Designing a nanobody against a Leifsonia EFTu/EF1A C-terminal domain protein

The target is a Leifsonia protein containing a translation elongation factor EFTu/EF1A C-terminal domain, shown here in whole or in part: MRVQSIRATVRLLPGGRRSPVSLDRGYRPHLVVTDGDPLGVVIRGVGRARLEPGGDEVEVLVELPYDIDYGALVPGATFSVREGPNVIGTGIVLRRRPSER

The starting binder is a nanobody (VHH) of 116 residues: QVQLVESGGGLVQPGGRLRLSCAASGFTSTFRLFQWYRQSPGTERELVAAIVSSSGSTDYGDSVKGRFTISRDNAKTTVYLEMNSLKPEDTATYYCSASNTAGRYWGRGTQVTVSS

Computed backbone of the complex, before any changes:
């Protein structure tokens, strides 16, 4: 069993969270592609260590660690970022990465 | 209005070369991902190549790796697909795609036919 990942851009909405998100130890929201189930993921930085509410888009590495169907996260797909019931961001899948060690 | 127009398709012999162009207009600075897809009759649309706007990172379908190259011009209004060592199985309609947070946009396609 191999952990798959994707590259994506993510931006936090200005009214979604009160505080920035640290990516240092992995951020664990859900991603929702339109009409899809919430997909648990781990988001890590690719250079930037934080996501700021209302800030610029940040390119991130999204790990897909759980035994669920991530098939909706294809390149070009747009998604919302959720913490529980709250939509706090948006993003786009840029590419899927081959499984690596 | 977002508009994508492909060009550069045509008839070419096996082993030949073609360069496809995709001219993008309308809010082009908002696009984060550009892609080339292809489709032959009776098959599903297949990813050929992709380029990320911010980093310039590229990705390719397995069947075209080492033969095709995706790129963008410095003005970032045109996306290219350089196709080398063309094979009969590369025969397809090639579509340009661009994506932003509002959605994914498609061109009308350009035909590439590889035949001797």
């Amino acid at each position: 069993m191999r952990v798959q990942s994707i590259r994506a851009t993510v931006r936090l909405l200005p009214g979604g969270r009160r505080s920035p998100v640290s990516l240092d130890r992995g951020y664990r929201p859900h991603l929702v592609v339109t009409d899809g189930d919430p997909l648990g993921v781990v988001i890590r930085g690719v250079g930037r260590a934080r996501l700021e509410p209302g800030g610029d888009e940040v390119e991130v590495l999204v790990e897909l660690p759980y035994d669920i169907d991530y098939g909706a996260l294809v390149p070009g797909a747009t998604f919302s970022v959720r913490e529980g019931p709250n939509v706090i961001g948006t993003g786009i899948v840029l590419r899927r990465r081959p499984s690596e060690r | 209005q977002v508009q994508l127009v492909e060009s550069g398709g045509g008839l070419v012999q096996p082993g030949g070369r073609l360069r496809l162009s995709c001219a993008a207009s309308g809010f082009t600075s908002t696009f984060r991902l550009f892609q080339w897809y292809r489709q032959s009759p009776g098959t599903e649309r297949e990813l050929v190549a992709a380029i990320v706007s911010s980093s310039g990172s590229t990705d390719y379908g397995d069947s075209v790796k080492g033969r095709f190259t995706i790129s963008r011009d410095n003005a970032k209004t045109t996306v290219y697909l350089e196709m080398n060592s063309l094979k009969p199985e590369d025969t397809a309609t090639y579509y340009c795609s661009a994506s932003n947070t509002a959605g994914r946009y498609w061109g009308r396609g350009t035909q590439v036919t590889v035949s001797s």

Residues are numbered sequentially along each chain, without an antibody numbering scheme. The site lies mainly on the target's strands, at Arg7, Thr9 to Arg11, Glu59, Gly76, Thr78 and Thr90 to Arg95, with Glu57 and Pro75 in loops. All structures and binding effects described here are calculated, and only experiments could confirm them.

Each trial mutates the binder and is compared with the parent sequence, the best design up to that point. The starting nanobody has no reliably modelled position on the target, so its residues have no assignable contacts.

Trial 1. What does L33K do, putting a charged lysine in place of the hydrophobic Leu33 in the binder's CDR1? Prediction: The variant is predicted to bind more weakly. Its placement on the target is also uncertain, so contacts cannot explain the result. Lysine is costly to bury, which could matter if this position needs to meet a nonpolar surface.

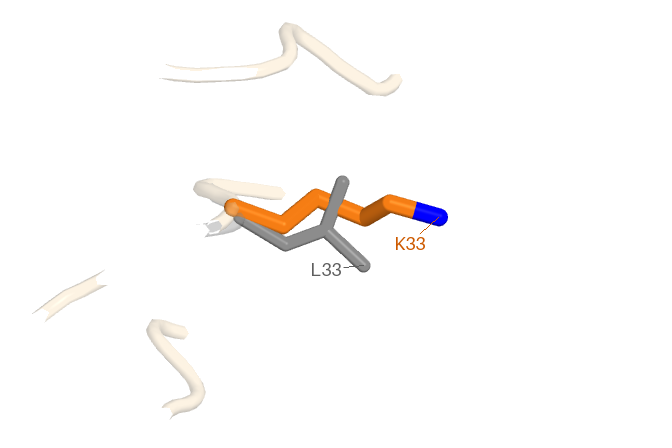
L33K, with the old binder overlaid on the new pose and no target residue near enough to draw; close-ups show the old side chain in gray, the new one in orange and target residues in blue. The close-ups each come from a single predicted structure, whose polar contacts are dashed; the text counts only contacts that most of the models share.

Trial 2. How does the binder respond to V52F, which enlarges Val52 in CDR2 to an aromatic residue? Prediction: It becomes a poorer predicted binder, again without a dependable pose. Both side chains are hydrophobic, so the size or shape of the ring is a possible cause.

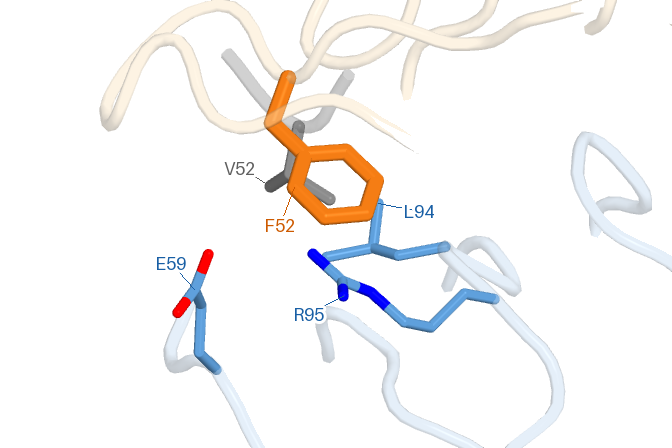
V52F with target residues Glu59, Leu94 and Arg95.

Trial 3. What follows from R32Y, which exchanges the positively charged Arg32 in CDR1 for tyrosine? Prediction: The mutation is predicted to destabilize the complex, and the binding geometry stays unresolved. Tyrosine can still form a hydrogen bond, but it cannot supply arginine's charge.

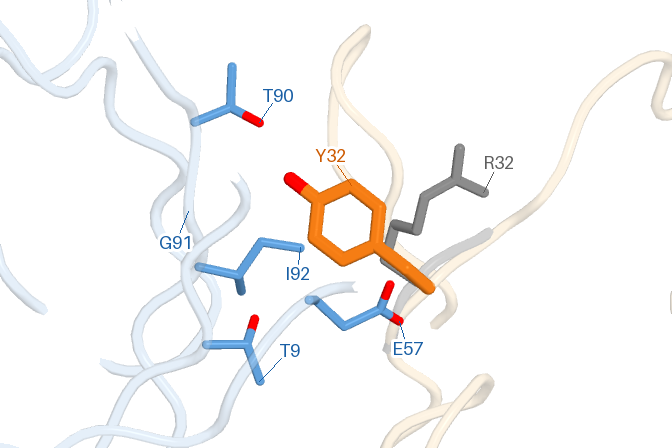
R32Y, with the old binder overlaid on the new pose, near target residues Thr9, Glu57 and Ile92.

Trial 4. How does the aliphatic leucine of R32L compare with the same Arg32? Prediction: This variant is also predicted to bind more weakly, with no trustworthy pose. Since an aromatic and an aliphatic replacement both lose ground, the positive charge may be what matters here.

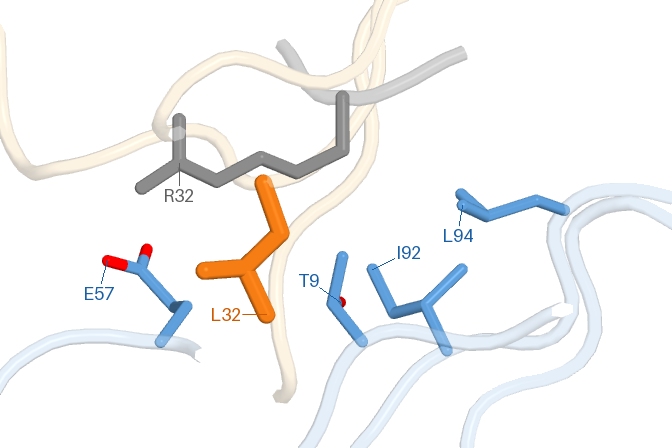
R32L with target residues Thr9, Glu57, Ile92 and Leu94.

Trial 5. What is the effect of V52P, which replaces Val52 with a proline that restricts the CDR2 backbone? Prediction: Predicted binding is about the same, and the parent sequence is kept. Proline is nonpolar and close to valine in size, but with neither design firmly placed, the tie says little about fit.

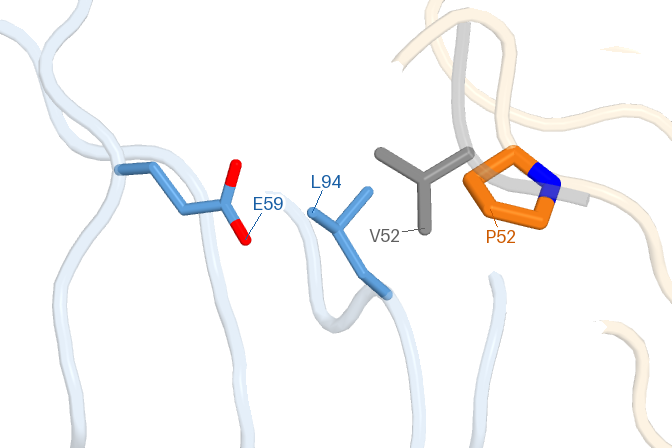
V52P with target residues Glu59 and Leu94.

Trial 6. What happens when S54N and D59W are combined in CDR2, turning Ser54 into a larger amide and the acidic Asp59 into a bulky aromatic? Prediction: The double mutant is a poorer predicted binder, and its position remains uncertain. Added bulk or lost charge could be responsible, and the effect cannot be assigned to either mutation.

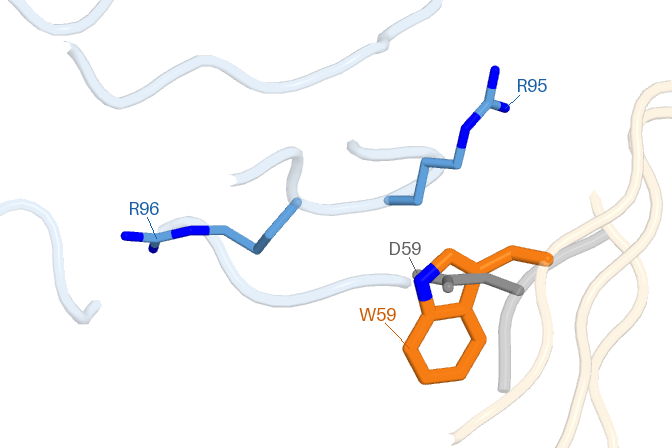
D59W with target residues Arg95 and Arg96.

Trial 7. How does R104V fare, replacing the long, charged Arg104 in CDR3 with a short, branched side chain? Prediction: Weaker binding is predicted. No reliable pose emerges to show whether charge, reach or loop shape accounts for it.

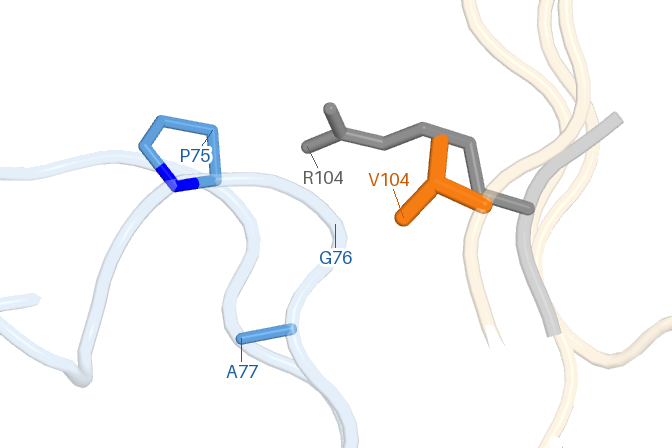
R104V with target residues Pro75, Gly76 and Ala77.

Trial 8. What about R104N, which makes Arg104 neutral while keeping the position polar? Prediction: This mutation is likewise predicted to destabilize the complex, and the binder is still not clearly docked. Taken with valine, it suggests that length or positive charge counts for more here than polarity alone.

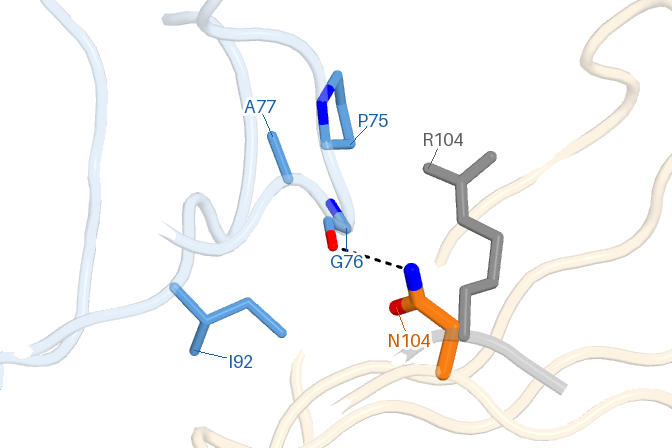
R104N with target residues Pro75, Gly76, Ala77 and Ile92.

Trial 9. What comes of pairing L33A, which trims Leu33 in CDR1, with S99P, which replaces Ser99 in CDR3 with proline? Prediction: The pair is predicted to bind more weakly and yields no dependable pose. Alanine gives up nonpolar surface, while proline removes a hydroxyl and constrains the loop. Either could contribute.

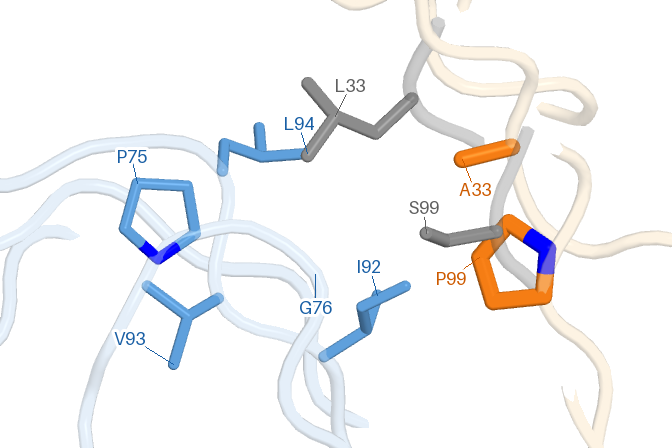
L33A and S99P with target residues Pro75, Gly76, Ile92 and Leu94.

Trial 10. How do T101Q and R104K act together in CDR3, lengthening Thr101 to glutamine and exchanging Arg104 for another positive residue? Prediction: The variant is predicted to bind more tightly and becomes the parent sequence. It also has a well-defined pose. Gln101 hydrogen-bonds to the target's Thr9, Glu57 and Thr90 and to the backbone of Gly91, and it packs against Glu57 and Ile92. Lys104 only grazes the target's Pro75 and Gly76. Glutamine's reach and its ability to donate and accept hydrogen bonds offer a plausible explanation, although neither mutation is tested alone.

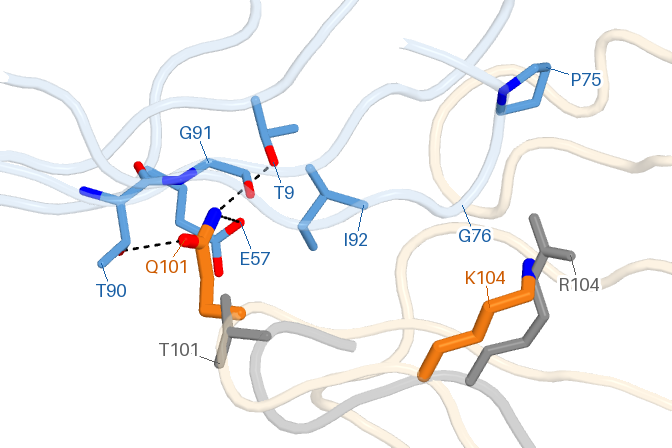
T101Q and R104K with target residues Thr9, Glu57, Pro75, Gly76, Thr90, Gly91 and Ile92.

Trial 11. Asn100 in CDR3 lightly brushes the target's Thr78 and Ile92, so what does the longer, charged side chain of N100K do? Prediction: The variant is a much poorer predicted binder, and the defined pose is lost. The faint contacts of Asn100 do not account for so large an effect. It may instead help shape the loop that presents the binder's Gln101.

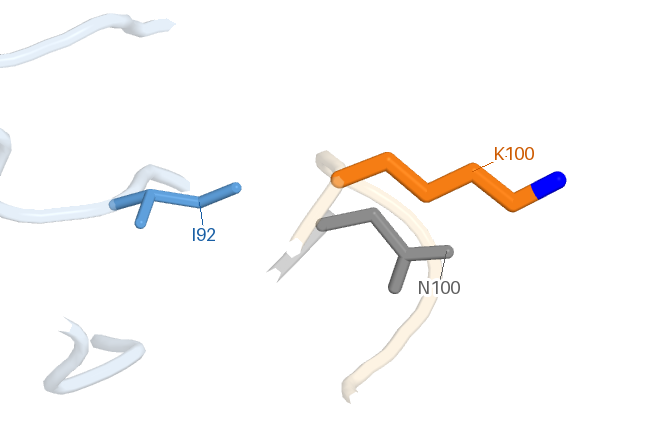
N100K with target residue Ile92.

Trial 12. What does N100F do to that same light contact between Asn100 and the target's Thr78 and Ile92? Prediction: Far weaker binding is predicted, and the binder can no longer be placed reliably. Lysine and phenylalanine differ in chemistry but are both larger than asparagine, which points to limited room or a structural role for the original residue.

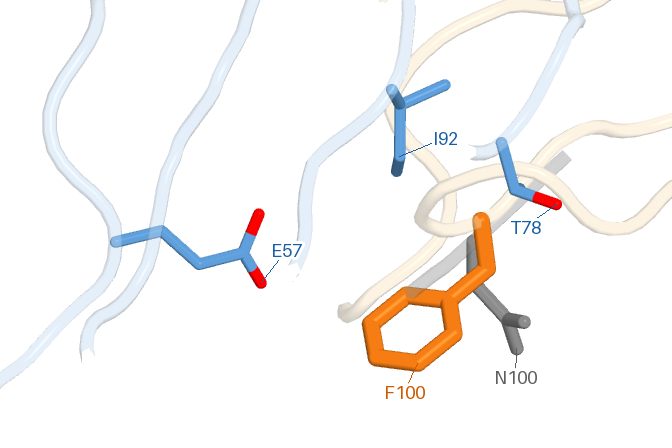
N100F overlaid on the earlier design's pose, with target residues Glu57, Thr78 and Ile92.

Trial 13. Asp59 in CDR2 makes no consistent contact with the target in this parent sequence, so how does D59F turn out? Prediction: The mutation is predicted to destabilize the complex greatly, leaving the pose unresolved. No lost contact explains this. The negative charge may help attract or orient the binder at a distance, or the ring may be hard to accommodate.

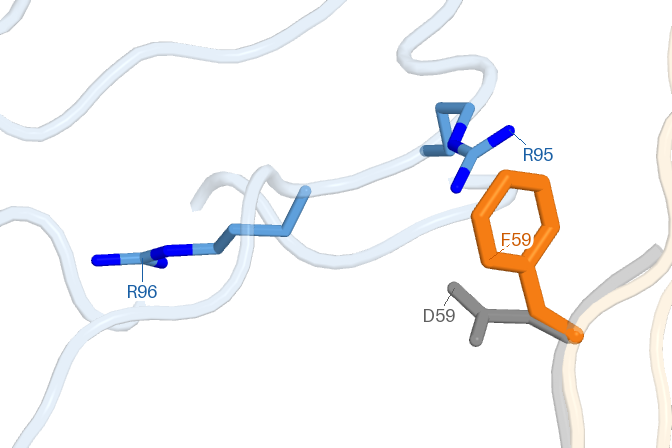
D59F overlaid on the earlier design's pose, with target residues Arg95 and Arg96.

Trial 14. Ser55 in CDR2 also has no consistent target contact, so what happens when S55D gives it a negative charge? Prediction: The variant is predicted to bind much more tightly and takes over as the parent sequence. Asp55 forms a salt bridge with the target's Arg7. Its neighbors engage as well: the binder's Ser57 hydrogen-bonds to Arg7, and its Val52 and Asp59 pack against the target's Arg95. The new charge pair probably anchors CDR2 and lets the rest of the loop settle onto the strands.

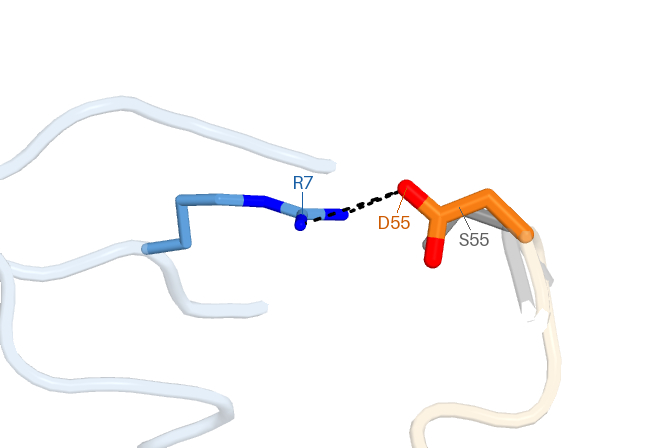
S55D with target residue Arg7.

Trial 15. Ser57 in CDR2 hydrogen-bonds to the target's Arg7 and rests against Arg95, so what does the added charge of S57D bring? Prediction: Predicted binding is essentially unchanged, and the parent sequence stays. Asp57 forms salt bridges with both arginines and still packs on Arg95, but the binder's Val52 loses its contact with Arg95. That loss, along with the cost of stripping water from a carboxylate between the binder's Asp55 and Asp59, may cancel the gain.

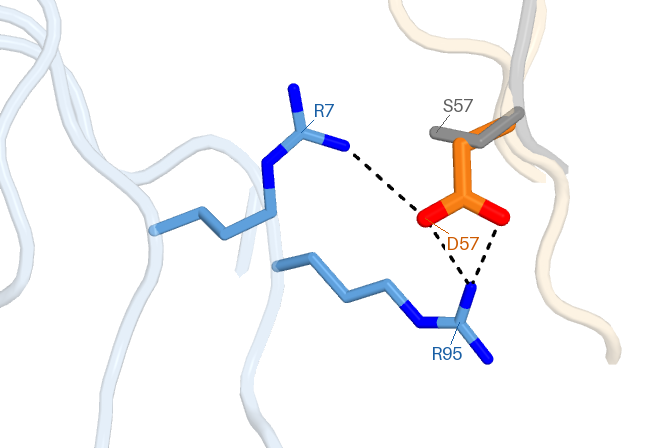
S57D with target residues Arg7 and Arg95.

Trial 16. Asp59 now packs against the target's Arg95 and forms a salt bridge with it, so how does the tyrosine of D59Y compare? Prediction: The result is a far poorer predicted binder. Tyr59 still lies against Arg95, but the salt bridge is gone. The binder's Val52 and Ser57 also stop packing on Arg95, and Ser57 loses its hydrogen bond to Arg7. Every variant with an aromatic residue at position 59 fares worse, consistent with a preference for a small, acidic side chain near this basic patch.

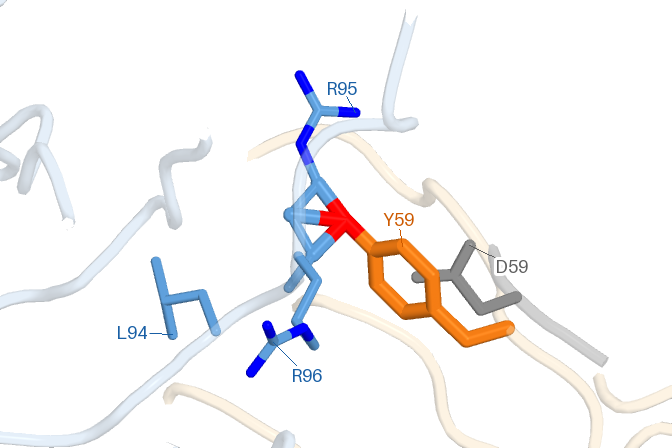
D59Y with target residues Leu94, Arg95 and Arg96.

Trial 17. Val52 packs against the target's Leu94 and Arg95, so what does one more carbon do in V52I? Prediction: The mutation is predicted to stabilize the complex, and it is carried into the parent sequence. Ile52 touches the same residues, while the binder's Ser57 and Asp59 no longer pack on Arg95. The contacts alone do not explain the gain. Isoleucine may fill the space by Leu94 and the aliphatic stem of Arg95 more snugly, without the bulk of phenylalanine.

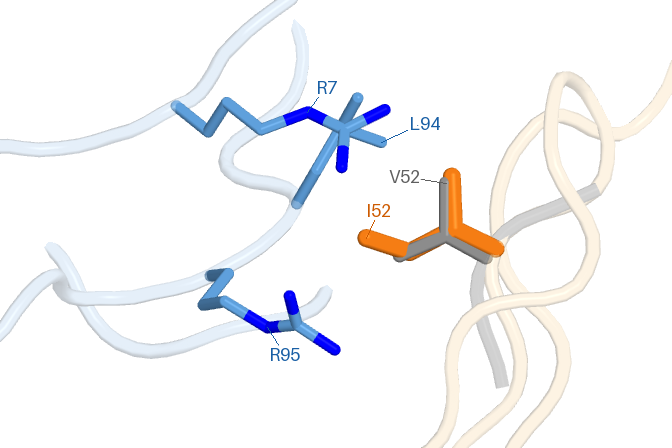
V52I with target residues Arg7, Leu94 and Arg95.

Trial 18. Asp55 forms a salt bridge with the target's Arg7, so what follows when D55R reverses its charge? Prediction: The variant is predicted to bind much more weakly, and the parent sequence is retained. Arg55 packs against the target's Glu59 and forms a salt bridge with it, and the binder's Gln101 regains a hydrogen bond to the Gly91 backbone. However, Arg55 also sits close to the positive Arg7. Trading attraction for repulsion there appears to outweigh the new contacts.

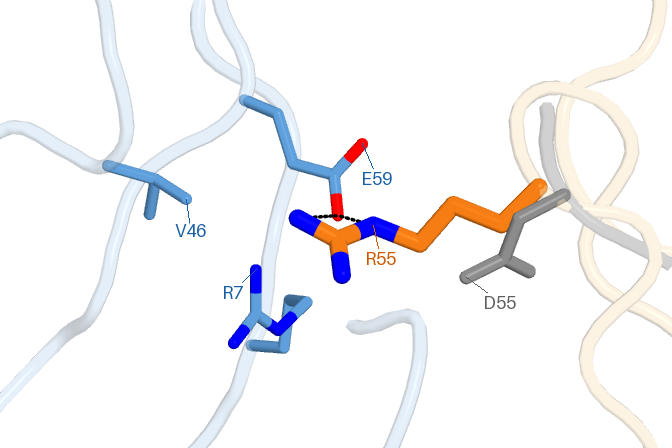
D55R with target residues Arg7, Val46 and Glu59.

The best design overall comes from trial 17 and carries V52I, S55D, T101Q and R104K. It is a far better predicted binder than the starting nanobody, and its interface is modelled with confidence.

Its sequence is: QVQLVESGGGLVQPGGRLRLSCAASGFTSTFRLFQWYRQSPGTERELVAAIISSDGSTDYGDSVKGRFTISRDNAKTTVYLEMNSLKPEDTATYYCSASNQAGKYWGRGTQVTVSS

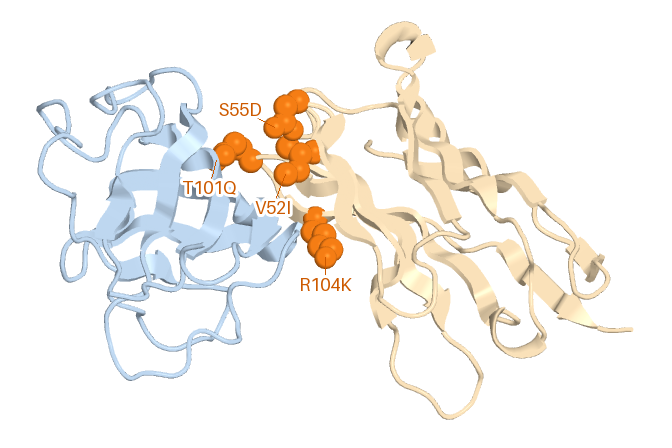
The final complex, with the target in pale blue, the binder in pale orange and the side chains that differ from the start as orange spheres.

What does this target want from a binder? The predictions favor a CDR2 that complements the target's Arg7 and Arg95. The clearest case is an aspartate at binder position 55, paired with Arg7. Asp59 pairs with Arg95, Ser57 hydrogen-bonds to both arginines, and the backbone of Thr58 bonds to Arg95. Nearby, Ser54 hydrogen-bonds to the target's Glu59. A neutral serine is enough at position 57, where a further acid brings no predicted gain.

Around the target's Glu57, the models favor positive and polar partners. The binder's Arg32 forms a salt bridge with it, and Gln101 hydrogen-bonds to it and to the target's Thr9 and Thr90. Both also pack on Ile92. The support for Gln101 comes from a trial shared with Lys104.

The nonpolar part of the site appears to suit medium-sized aliphatic side chains, with the binder's Ile52 against Leu94 and Arg95 and its Leu33 against Pro75 and Leu94. The binder's Gln35 and Ser99 add hydrogen bonds to the target backbone at Pro75 and Gly76, respectively.

The predictions argue against a positive charge at binder position 55, aromatic rings at 52 or 59, and larger replacements for Asn100. Less firmly, because those trials lack reliable poses, they also disfavor lysine at 33 and loss of the positive charge at 32 or 104.